# Substitutions in a minibinder against an Actinomycetes carrier domain-containing protein

The target is a carrier domain-containing protein from Actinomycetes.

Target sequence: MSVTATLDIVVRALAAQAGVAESSVDPDKPLSAVPGIESVKALRAITEIEDECDVVIPDDFLFETATVRELADFVAELAREGSTI

Starting minibinder: SNYTKAEVEAIKAGLLVIIDALLVIAENLLKELKKKSSPKSLRNQKITESYIYKLKHYARAVRQADQGDVGVLGTIYVRLVNFLAKLRAIAN

The two are predicted to dock like this:
Amino acid sequence: MSVTATLDIVVRALAAQAGVAESSVDPDKPLSAVPGIESVKALRAITEIEDECDVVIPDDFLFETATVRELADFVAELAREGSTI
Amino acid sequence: SNYTKAEVEAIKAGLLVIIDALLVIAENLLKELKKKSSPKSLRNQKITESYIYKLKHYARAVRQADQGDVGVLGTIYVRLVNFLAKLRAIAN
């Protein structure tokens, strides 16, 4: 799965759960900077991404300063590793 | 797959009991770690404080979860089991 396709999935999930336009999700800012994202909404978005990409995302991405783009890069790597072995 | 409202509320109540128990464990561990100032103890203090923050966040998420959020509640449970293992590792 390409990093670009994964970034689209991540942005769409965050925007959908936060109730905002995809353009409101800045890929170069942390997940916590997404307007309207909080507690259960963040977890709903993570669950949606995990289901769509068939990966398990560490909870560190919910609470760290990692950017949305960094999350997408990590998910793309996880998805690629799962499909080869 | 089909859970009643009463069943979901019971799951939420059980998760909150688990979170409260983990908070007690983590807060007691933090008190013991603060008695020492070694580099390892200071690192473990920061890790334990991070877990307390995460546990409080999960408690809020559980309280806000509705009947459609059983998948999210299951995800939280798995992460709580991991937190217990990590806290035990720090305590040893």

All structures and effects on binding described here are computed, and none has been measured.

## R79→L and F83→H

What happens when the binder takes R79→L and F83→H together? The pair is predicted to be deleterious, so the starting design remains the template, the best design so far.

Binder R79 forms a salt bridge with target E50 and a hydrogen bond to the backbone of target I57, while both R79 and F83 lie against target D59. Leucine cannot make those polar contacts, but the variant has no reliable bound model, and neither substitution can be blamed alone.

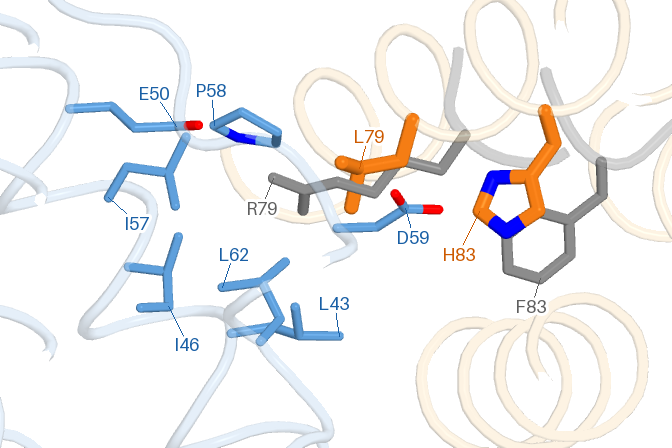
R79→L and F83→H, with old side chains in gray, new ones in orange, and target residues including E50, I57 and D59 in blue. In every panel, a dashed line is a polar contact in that particular model; a bond that most other predictions lack is treated as absent in the text.

## H57→I

Can isoleucine stand in for binder H57? Here it underperforms in silico. The histidine rests against target S39 and F63. Isoleucine offers the serine no polar partner, though the variant's placement is too uncertain to confirm that explanation.

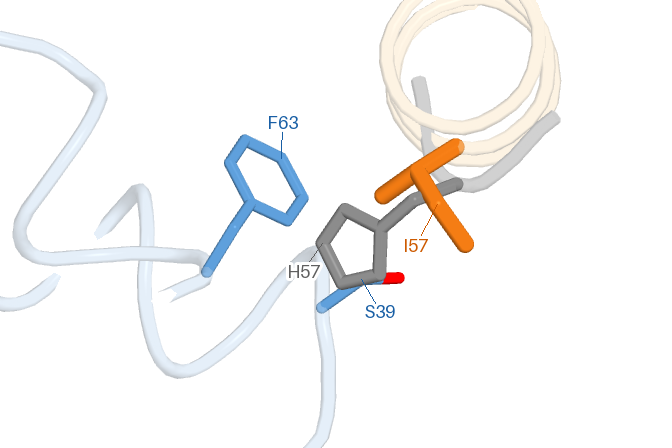
H57→I beside target S39 and F63.

## Y51→K

How does lysine fare in place of binder Y51? The calculation disfavors it. The tyrosine has no consistent contact with the target and the variant cannot be placed reliably, so contacts do not explain this result.

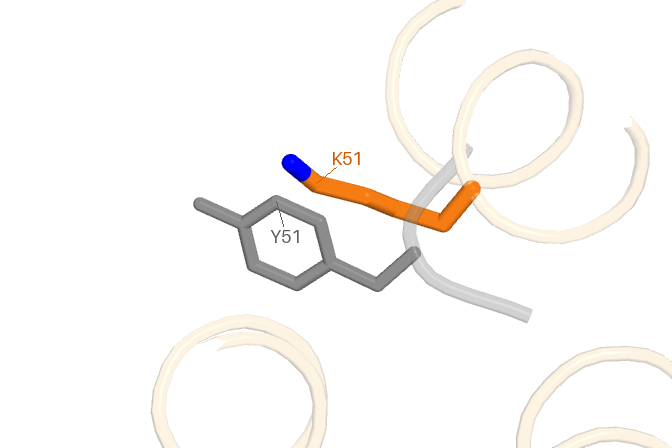
Y51→K, with no target residue near enough to draw.

## R60→D and G71→Y

What do R60→D and G71→Y do in combination? They are expected to enhance affinity, and both enter the template.

Binder R60 only grazes target S39, whereas the shorter aspartate hydrogen-bonds to it. At position 71, tyrosine reaches target T47, where glycine had no side chain to offer. Either contact could account for the gain. Elsewhere, target D59 switches its salt bridge from binder K54 to R79, and binder V72 loses contact with target L43.

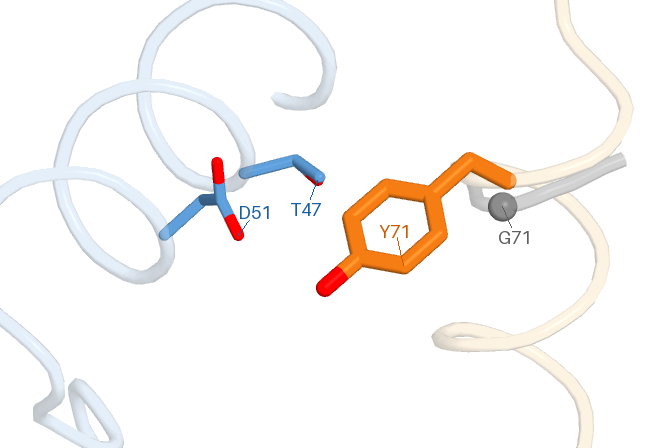
G71→Y near target T47 and D51.

## K54→R

Does it matter which basic residue occupies binder position 54? K54→R is predicted to be neutral, and the template keeps lysine. Both side chains form a salt bridge with target D60. Arginine also leans on target F63, to no evident advantage.

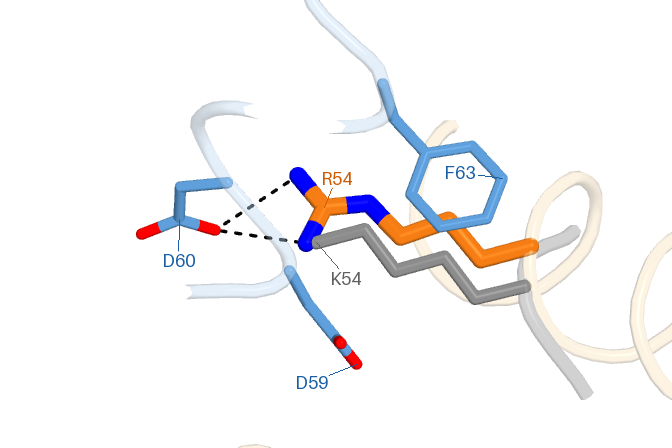
K54→R with target D59, D60 and F63.

## D69→E

What if the acid at binder position 69 grows by one carbon? D69→E is strongly disfavored by the calculation. From the loop between helices 2 and 3, D69 forms a salt bridge with target R44. Glutamate keeps the charge yet yields no dependable complex, which suggests that side-chain length or loop geometry matters too.

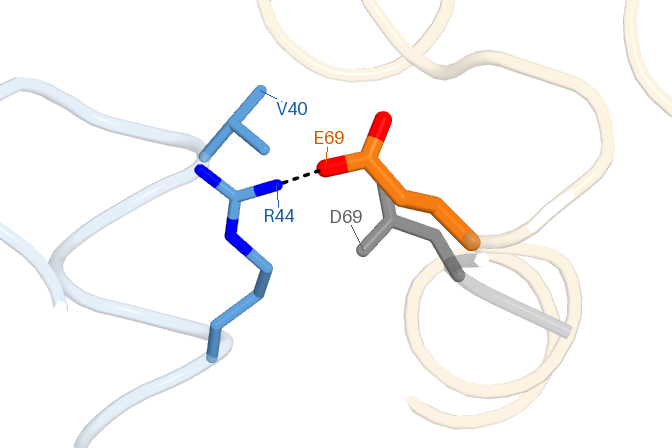
D69→E near target V40 and R44.

## Y53→L and F83→Y

How does the template respond to Y53→L with F83→Y? The variant underperforms in silico. Binder Y53 lies against target F63, a contact that leucine does not maintain, while either ring at position 83 touches target D59. The lost aromatic contact is a plausible cause, although this step does not isolate it.

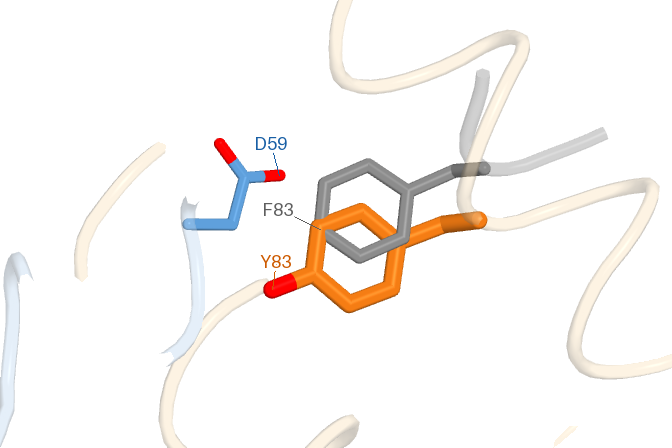
F83→Y beside target D59.

## I76→F

Would phenylalanine suit binder position 76? I76→F is expected to reduce affinity. The isoleucine, on helix 3, makes a hydrophobic contact with target L43. A larger, rigid ring may fit poorly there, but no trustworthy bound structure is available to show it.

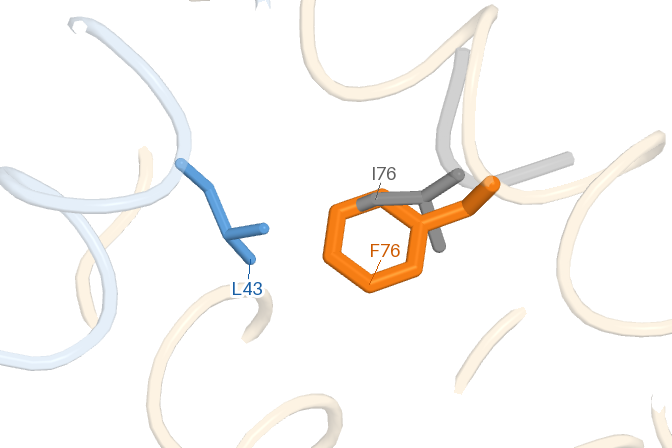
I76→F beside target L43.

## H57→Q

What does glutamine do in place of binder H57? It performs about equally in silico, so histidine stays. In this template H57 touches target F63. Glutamine keeps that contact and adds a hydrogen bond to target S39, a reminder that an extra bond need not improve a design.

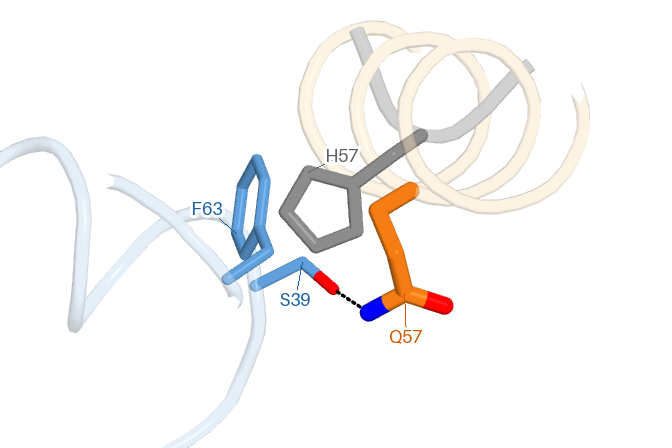
H57→Q with target S39 and F63.

## Y58→N and R79→Y

What follows from pairing Y58→N with R79→Y? The combination is predicted to be highly deleterious.

Binder Y58 sits against target L43 and F63 and hydrogen-bonds to target D59. Binder R79 pairs with target E50 and D59 and bonds to the backbone of target I57. Removing both the ring at 58 and the charge at 79 probably undermines two neighboring patches, though the resulting complex is too uncertain to inspect.

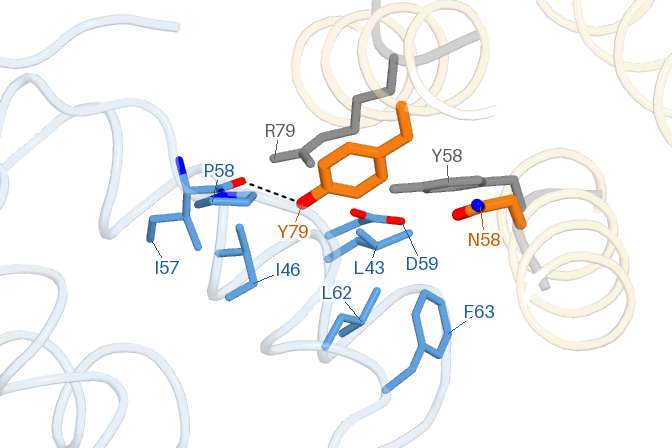
Y58→N and R79→Y among target residues including L43, I57, D59 and F63.

## D66→H

How much does D66→H in the binder's loop matter? The calculation is indifferent to it, and aspartate is retained. A salt bridge with target R44 dwindles to a glancing contact. Binder D69 also pairs with R44 in the template, which may be why this bridge seems dispensable.

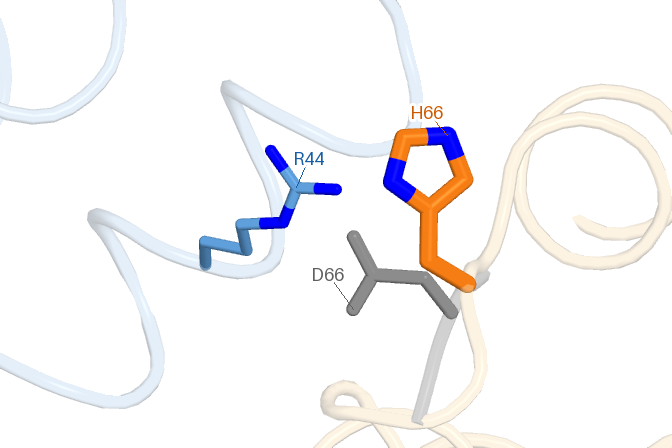
D66→H beside target R44.

## T75→K

What comes of putting lysine at binder position 75? T75→K outperforms the template by a wide margin in silico and is carried forward.

Threonine merely brushes target T47, but the longer, positive lysine reaches from helix 3 to form a salt bridge with target E50. One turn away, binder Y71 now rests against target D51 and hydrogen-bonds to it. The gain probably reflects a better match to this acidic stretch of target helix.

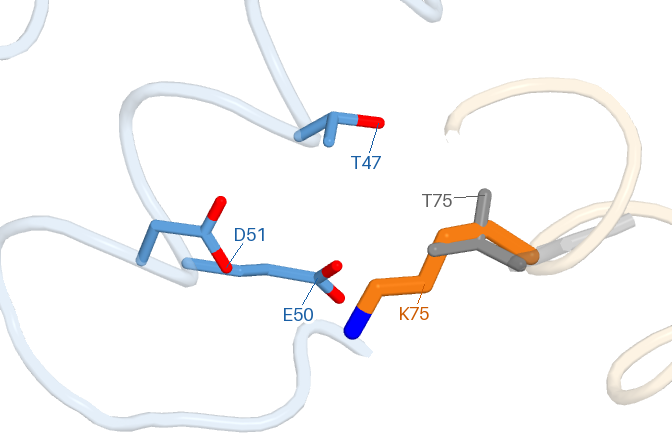
T75→K with target T47, E50 and D51.

## Q64→S and Y71→A

What is the effect of two smaller side chains, Q64→S and Y71→A? Together they are expected to reduce affinity.

Serine still touches target V40 but lacks the glutamine's hydrogen bond to its backbone. Alanine gives up the tyrosine's contacts with target D51 and scarcely reaches target T47, which also loses binder V72. Either substitution could contribute.

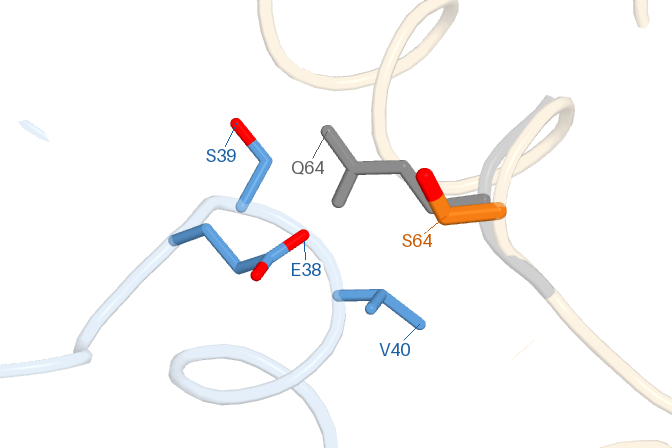
Q64→S near target E38, S39 and V40.

## Y51→K and H57→I

How do Y51→K and H57→I behave together on the current template? The pair is predicted to be beneficial, and both are adopted.

Unlike the tyrosine, binder K51 engages the target, forming salt bridges with its D59 and D60. Binder I57 stays against target F63 but lacks the hydrogen bond that histidine makes to target S39 in this template. The binder's own D60 now bonds to that serine, and its K54 to the backbone of target L62. In exchange, binder Y58 leaves target F63, binder R79 leaves target L62, and binder Q64 loses its bond to the target backbone.

Each substitution was disfavored alone in the starting design. The reversal could come from their pairing or from the changes adopted since.

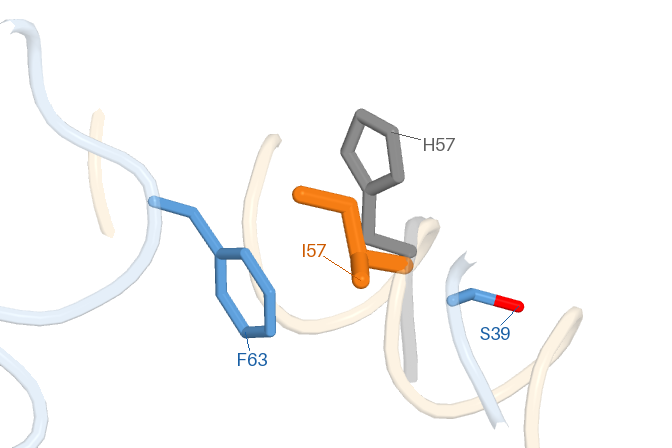
H57→I with target S39 and F63.

## I57→L

Is leucine interchangeable with binder I57? The calculation disfavors the swap. Both isomers touch target F63, and binder Y58 even regains its contact with that ring, so the contacts leave the outcome unexplained.

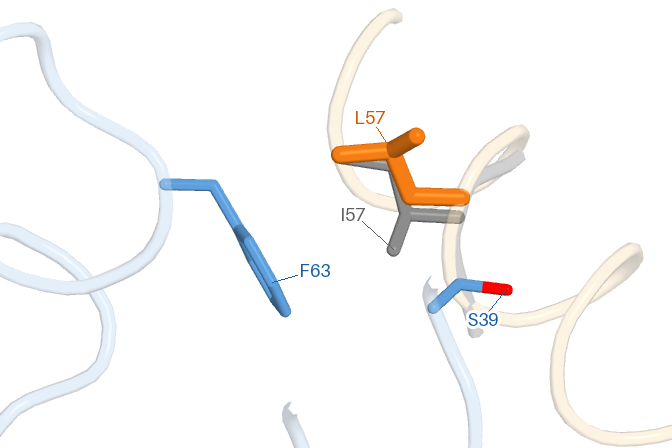
I57→L beside target S39 and F63.

## I57→K

And how does lysine do at the same position? I57→K underperforms in silico.

Lysine still touches target F63. Binder Y58 gains contacts with target L62 and F63, and binder K54 with target E64. However, hydrogen bonds disappear between binder D60 and target S39, and between binder K54 and the backbone of target L62. Those losses may outweigh the added packing.

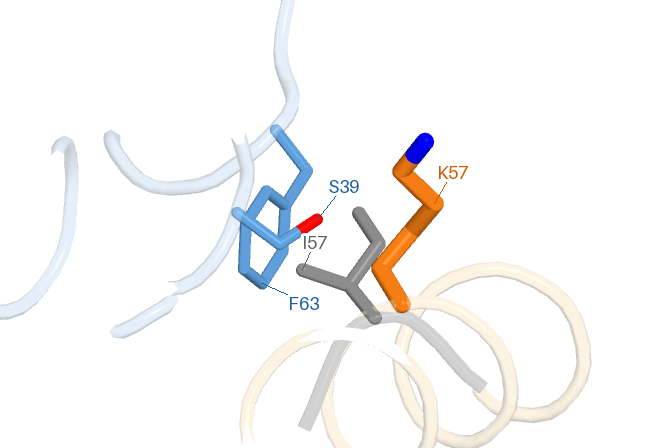
I57→K beside target S39 and F63.

## Y58→F and K75→E

Where do Y58→F and K75→E leave the design? They are expected to reduce affinity sharply and are not kept.

Either ring at binder position 58 meets target L43. Binder K75, however, pairs with target E50 and D51, whereas glutamate puts a negative charge beside E50. Binder K51, K54 and Y71 also lose polar contacts. Repulsion is the likeliest cause, though the missing tyrosine hydroxyl may contribute.

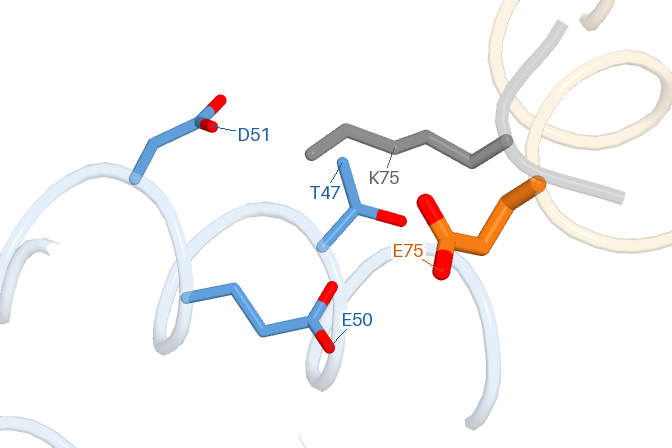
K75→E with target T47, E50 and D51.

## What the target asks of a binder

The best design overall carries Y51→K, H57→I, R60→D, G71→Y and T75→K. It far outperforms the start in silico, and its interface is modelled with confidence.

Final sequence: SNYTKAEVEAIKAGLLVIIDALLVIAENLLKELKKKSSPKSLRNQKITESKIYKLKIYADAVRQADQGDVYVLGKIYVRLVNFLAKLRAIAN

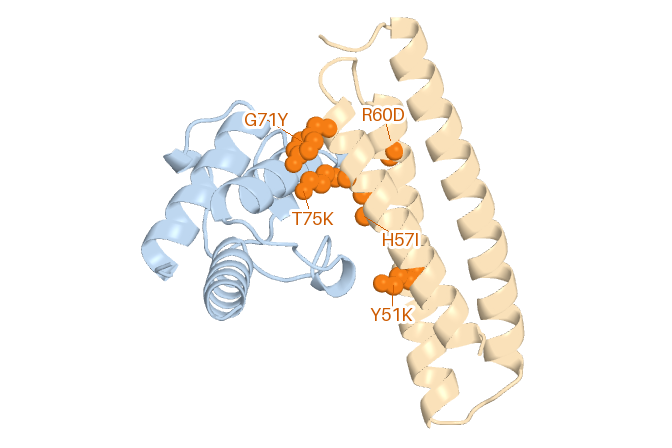
The final complex, with the target in pale blue, the binder in pale orange, and side chains that differ from the start as orange spheres.

The predictions favor positive side chains opposite the target's acids: binder K75 at target E50 and D51, binder R79 at E50, and binder K51 and K54 near target D59, D60 and E64. They favor short acids at binder positions 69 and 60, facing target R44 and S39 respectively.

For packing, they favor binder Y58 and I76 against target L43, binder Y71 across target T47 and D51, and binder I57 against target F63. Support for K51 and I57, as for binder D60 and Y71, comes only from paired substitutions.

The calculations argue against lengthening binder D69, putting phenylalanine at 76, or replacing I57 with leucine or lysine. They also disfavor combinations that remove R79, strip the ring from position 53, 58 or 71, or put an acid at 75.